# A minibinder against adenylate kinase from *Flavivirga eckloniae*

Target sequence: MNIIIITGPPYSGKGTQCDELVKDHDLVHISTGDHIRNEKENQTELGKIMSDYDEKGELVPDEIMKKLLDKLIEENKHASGIILDGYPRTIPQVEDLVKVLSERELSINSIISIEVPRDELLIRAKKRAETSTREDDKNPETHYKRIRVFEELTKPTIEYMKKKFQVKTFDGMGAIEEITERIKASM

Starting binder: SERERIRKLIKEANILNEKFADGKLTYEQIEAKALAFGKEQGLSEETARSVFNFQMFLFNIKFNGPADQ

Folding the sequences together gives this model.
């Protein structure tokens, strides 16, 4: 089983690239945020634990994170690989992921980093705010905060991963198809 | 109880994470403040770190919003 991490700033087009990559490969796209929302909506054991955590504080957080990652791997072990999107975002999360994978004799096989200049991200964020139908997404400050948090938290985590792993960086400017072909050629 | 001490740290970490998102505090500052608060509540450093790291994970999910409409 191949474990692929895709990372990049908000509005970088990484979701579009995931959609293209899974078409031609036996890969499963895992958005950690969507997965957790689905667990909660379906009222699974994990979904209930996570919904109650803030109020009850009963399970040690490391155990919750391990259960989440274990379930993701187990549910998809029949596929050739998974593409993780939205996780890891911090250095401790990288270390947690490596630990869980190693317990299953797995490792991070590939890290895809999509880069987009800050000025272009700001343009895309403004467009997103103007076209959004959700109240919290209509405020452009929400999108600017997401870019700031990426720069202060996730970007240093990407730099950390570059020192520990092979991170392949792709320019997120230009035609979607050209970017996709470069990524596929590196796989 | 330790559960009540953890709940207090969860609330403090949420406040700190909002200040981080607003640019008022750095990541290093919110980490240090969360660990100091956890120590004041009687939590071990290991437990306080674990709670802080997990609250940051949950914050990122909420902060970046759901993937769909």
């Amino acid at each position: 089983m191949n474990i692929i991490i895709i990372t990049g700033p908000p509005y970088s087009g990484k979701g579009t690239q995931c959609d293209e990559l899974v078409k031609d490969h036996d890969l499963v796209h895992i958005s950690t945020g969507d997965h957790i929302r689905n667990e909660k909506e379906n009222q699974t054991e994990l979904g209930k634990i996570m919904s109650d955590y803030d109020e009850k504080g009963e399970l040690v957080p490391d155990e919750i994170m391990k259960k989440l990652l274990d379930k993701l791997i187990e549910e998809n072990k029949h596929a050739s690989g998974i593409i993780l999107d939205g996780y890891p975002r911090t250095i401790p999360q990288v270390e947690d992921l490596v630990k869980v994978l190693s317990e299953r004799e797995l490792s991070i096989n590939s890290i895809i980093s999509i880069e987009v200049p800050r000025d272009e991200l700001l343009i895309r964020a403004k467009k997103r705010a103007e076209t959004s139908t959700r109240e919290d997404d209509k405020n452009p400050e929400t999108h600017y905060k997401r870019i700031r948090v990426f720069e202060e938290l996730t970007k240093p985590t990407i730099e950390y991963m570059k020192k520990k792993f092979q991170v392949k960086t792709f320019d997120g400017m230009g035609a979607i198809e050209e970017i996709t072909e470069r990524i596929k050629a590196s796989m | 109880s330790e559960r009540e001490r953890i709940r207090k740290l969860i609330k403090e970490a949420n406040i700190l994470n909002e200040k981080f998102a607003d640019g008022k505090l750095t990541y290093e500052q919110i980490e240090a403040k969360a660990l100091a608060f956890g120590k004041e509540q009687g939590l071990s450093e290991e437990t306080a770190r674990s709670v802080f790291n997990f609250q940051m994970f949950l914050f990122n999910i909420k902060f970046n919003g759901p993937a769909d409409q």

Every structure and binding outcome here was computed, and none was measured.

## Helix 3 and the edge near target K145

In the first trial, F63N was predicted to bind about as avidly as the starting binder, which remained the working design. The phenylalanine, on binder helix 3, had rested against target K145, R146 and V149. Asparagine reached only R146 but kept the backbone hydrogen bond to it, so the ring seemed dispensable.

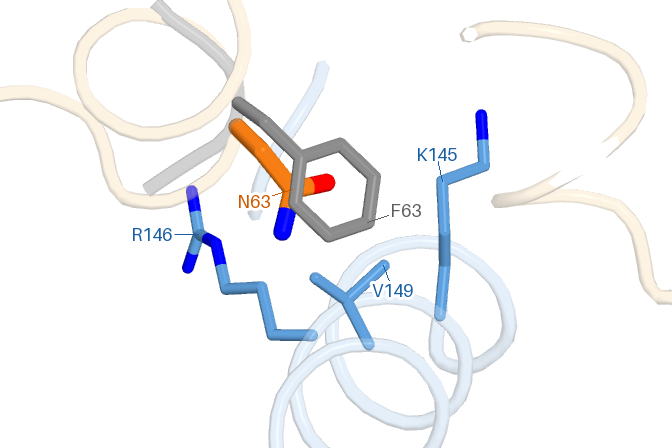
F63N beside target K145, R146 and V149, with the old side chain gray, the new one orange and target residues blue. Dashes in these pictures mark polar contacts in a single prediction; some don't hold up in repeat predictions, and the text doesn't count them.

N53H, earlier on the same helix, made for a worse binder in the model. Both side chains lay against target P92, and binder S50 and F57 even gained contacts. The contacts did not explain the loss.

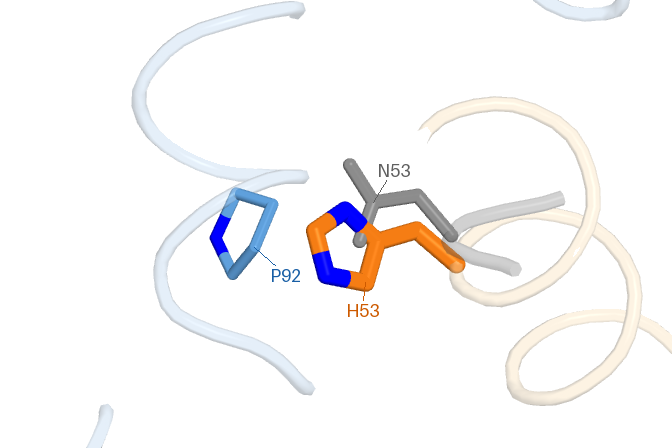
N53H beside target P92.

The predictions placed D22W, on helix 1, below the working design. The aspartate had formed a salt bridge with target K145, whereas tryptophan lay across K145 and E141. On this charged surface, the extra packing was probably poor compensation for an ion pair.

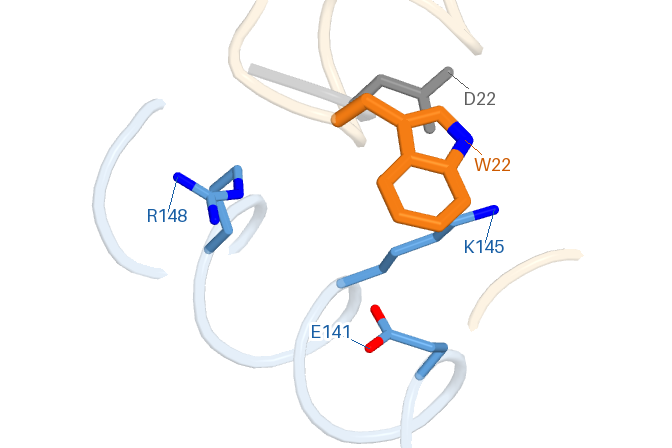
D22W with target E141, K145 and R148.

With F63Y, the binder was expected to bind less avidly. Tyrosine held on to target K145 and R146 but lost V149, and binder A67 lost its hydrogen bond to target D34. Asparagine had given up V149 harmlessly, so the trouble may have been fitting a ring lengthened by a hydroxyl.

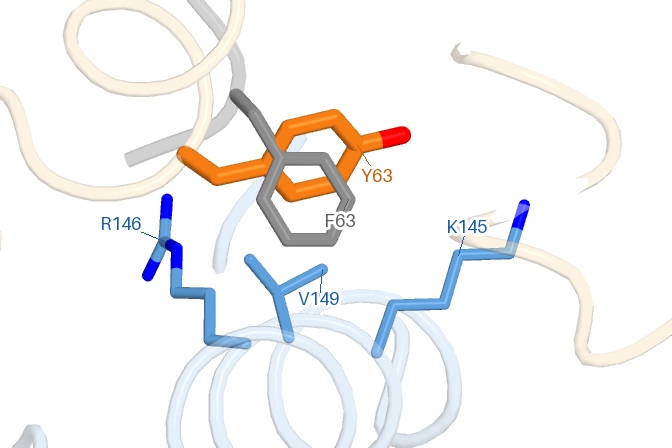
F63Y with target K145, R146 and V149.

## The patch at target L153 and the pocket at I36

M56G gave a worse predicted binder. The methionine had reached from helix 3 to target L153, and glycine made no lasting contact. Removing a hydrophobic side chain and putting a flexible residue in mid-helix could both have contributed.

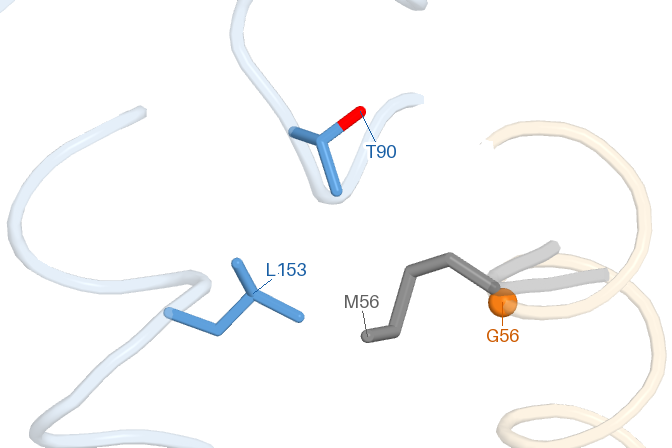
M56G with target T90 and L153.

F20V, on helix 1, came out level with the working design in the predictions and was not kept. Phenylalanine had covered target V149, E152 and L153, and valine still touched E152 and L153. Binder T26 and Y27 gained contacts with E152, although binder E28 also came near that like charge. A smaller hydrophobic group apparently sufficed.

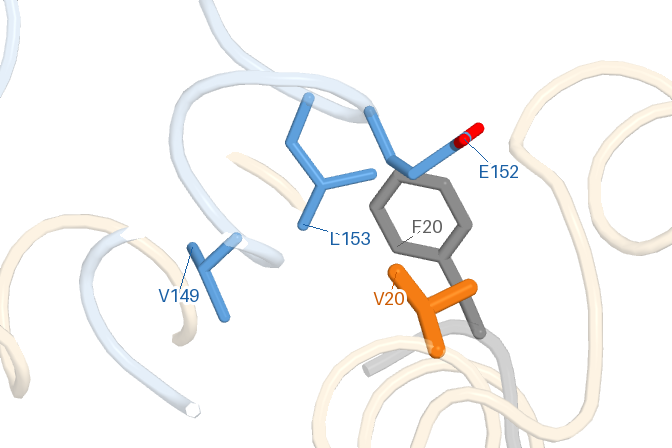
F20V with target V149, E152 and L153.

The binder carrying F57Y was predicted to bind less avidly. The phenylalanine sat on helix 3 in a hydrophobic pocket of target I36, M65, L68 and Y87. Tyrosine gained a hydrogen bond to target T32 and touched Q93, but lost L68. The new bond probably did not repay the cost of burying a hydroxyl there.

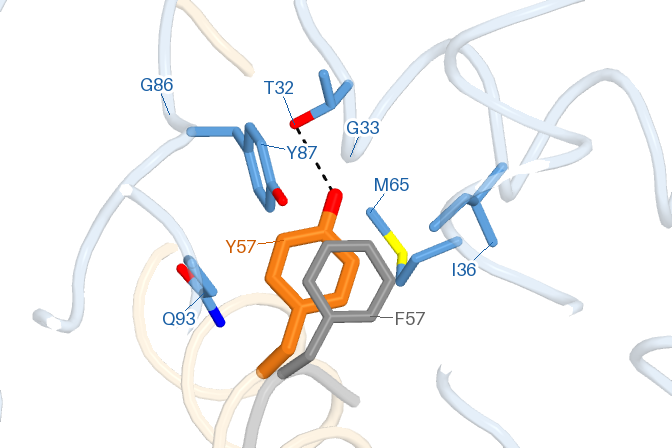
F57Y among target T32, I36, M65, Y87 and Q93.

F20Y also made for a worse binder in the model. Tyrosine retained only target V149, losing E152 and L153, the very residues valine had kept. Together, the two variants suggested that the E152 and L153 side of this patch mattered more.

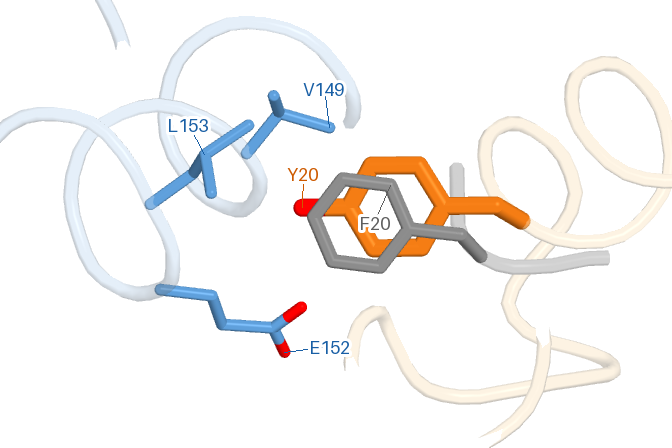
F20Y with target V149, E152 and L153.

## The later turns of helix 3 and the tail

The predictions put N64Y above the working design, and it was carried forward. Asparagine had only grazed target R89 and R146. Tyrosine packed against both, reached P10 and hydrogen-bonded to the R146 backbone, while binder D68 gained a salt bridge with R89. The ring likely filled underused space: aromatic faces sit well against proline and arginine, and here the hydroxyl could find a partner.

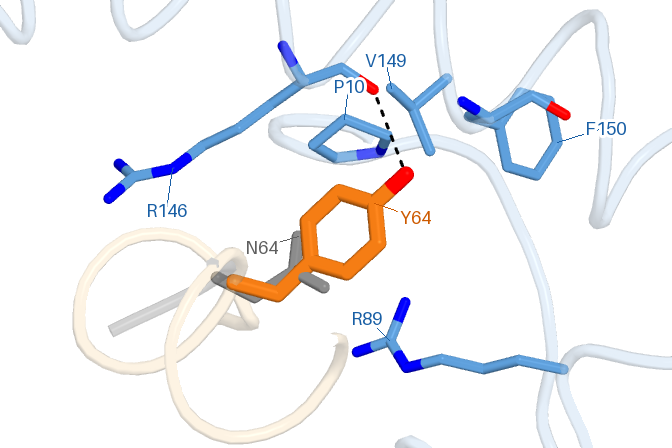
N64Y among target P10, R89, R146, V149 and F150.

Added to that design, L58S was expected to bind less avidly. Leucine had merely brushed target M50, Y53 and D54, and serine brushed only D54. However, binder F57 lost target I36, and binder Y64 lost its hydrogen bond to the R146 backbone. The leucine may have been helping to hold helix 3 in position.

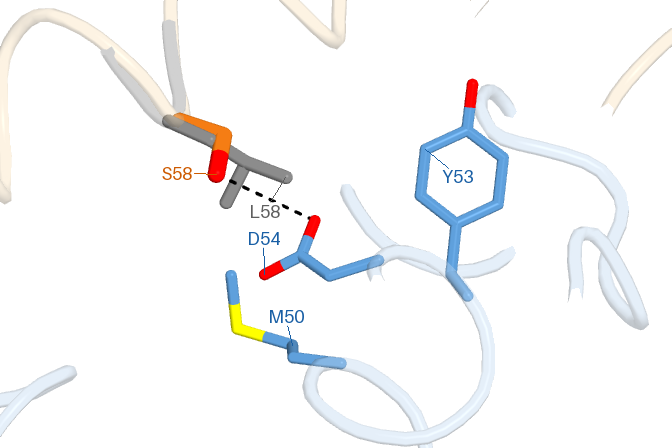
L58S near target M50, Y53 and D54.

F63L yielded a better predicted binder and joined N64Y in the working design. Leucine preserved the packing on target K145, R146 and V149, along with the backbone hydrogen bond. Binder A21 now touched target K145, V51 touched P61, and the Y64 backbone bonded to R134. A compact hydrophobic side chain perhaps let the helix settle more closely, though leucine, unlike the earlier variants, was tested only alongside Y64.

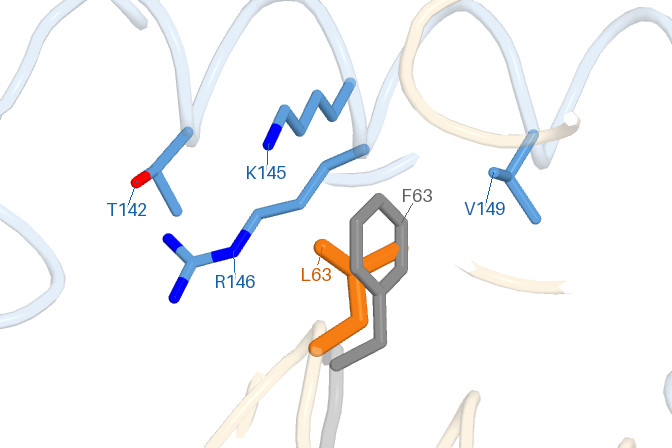
F63L with target T142, K145, R146 and V149.

A67D, in the tail, was computed to be about level with the working design and was left out. The alanine backbone had hydrogen-bonded to target D34. Aspartate lost that bond and only skimmed target R128 and R134, forming no salt bridge with either.

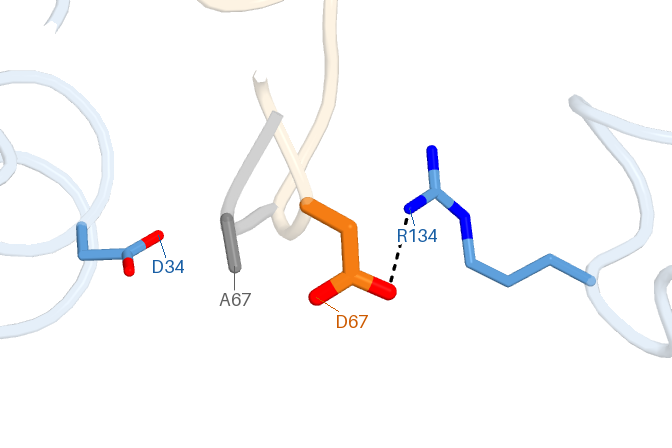
A67D with target D34 and R134.

## Helix 1 and the contact at target P92

With R3Q, predicted binding was about as avid as before, so the arginine stayed. It had paired with target E58 in the starting binder, but by now it only lightly touched K56, G57 and E58, as did glutamine. Binder D68 also lost its salt bridges to target K14 and R89, suggesting that these peripheral ion pairs contributed little overall.

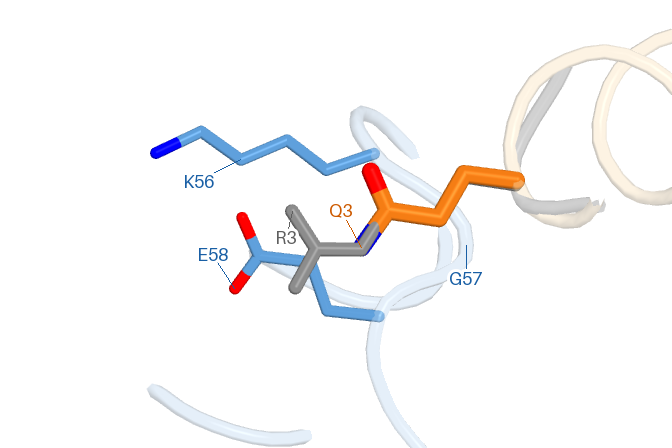
R3Q near target K56, G57 and E58.

N14R left the binder essentially unchanged in the model and was not adopted. Asparagine had made no persistent contact, while arginine formed a salt bridge with target D54. Elsewhere, binder R3 paired with target E58, but binder R7, V51 and P66 each lost a contact. The gains and losses may have cancelled.

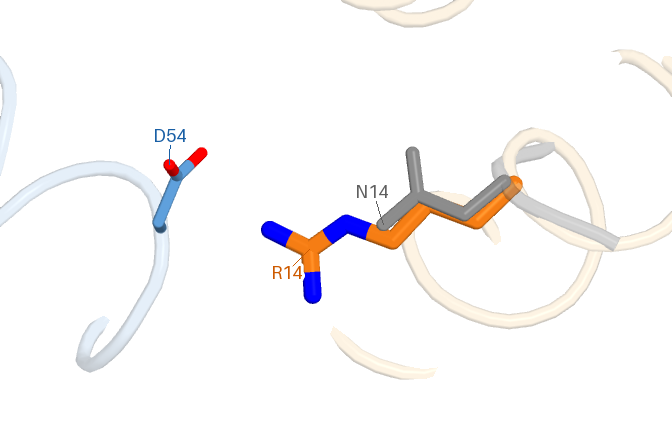
N14R with target D54.

N53Y, on helix 3, fell below the working design in the predictions. Like asparagine, the tyrosine lay on target P92 and reached nothing else, and binder D68 lost its salt bridge to target R89. Since histidine had also done worse, the site may have been poorly suited to a ring, though the contacts gave no clear reason.

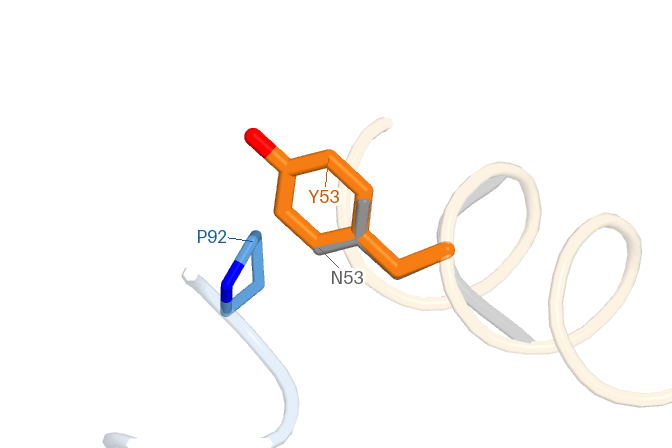
N53Y beside target P92.

## The interface as a whole

The best design carried F63L/N64Y. It was predicted to bind far better than the starting binder, with a confidently modelled interface.

Final binder: SERERIRKLIKEANILNEKFADGKLTYEQIEAKALAFGKEQGLSEETARSVFNFQMFLFNIKLYGPADQ

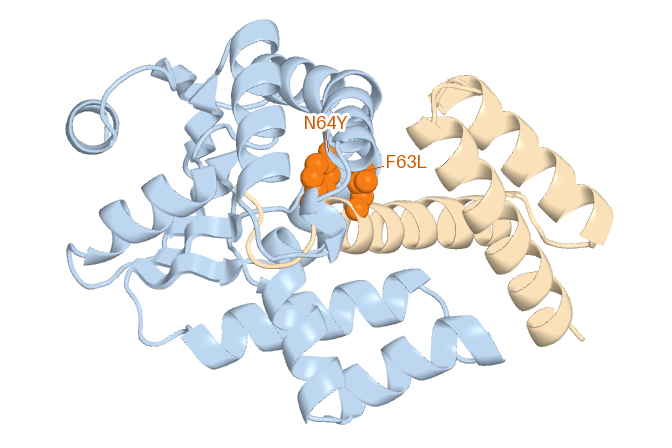
The final complex, with the target pale blue, the binder pale orange and the side chains that differ from the start shown as orange spheres.

For this target, the predictions favor an interface built on binder helix 3. They favor phenylalanine at 57 in the pocket of target I36, M65, L68 and Y87, leucine at 63 against target K145, R146 and V149, and tyrosine at 64, packed on target P10, R89 and R146 and hydrogen-bonded to the target backbone. Binder M56 and L58 are best left hydrophobic. Binder F54, against target Y53, P61, I64 and M65, also belongs to this core but was never varied.

On helix 1, the predictions favor a hydrophobic residue at 20 that reaches target E152 and L153, and an aspartate at 22 to pair with target K145. They disfavor tyrosine in place of phenylalanine at binder positions 20, 57 and 63, rings at 53, tryptophan at 22, and cutting 56 or 58 down to a small residue. Adding or removing charge at binder positions 3, 14 and 67 made little predicted difference.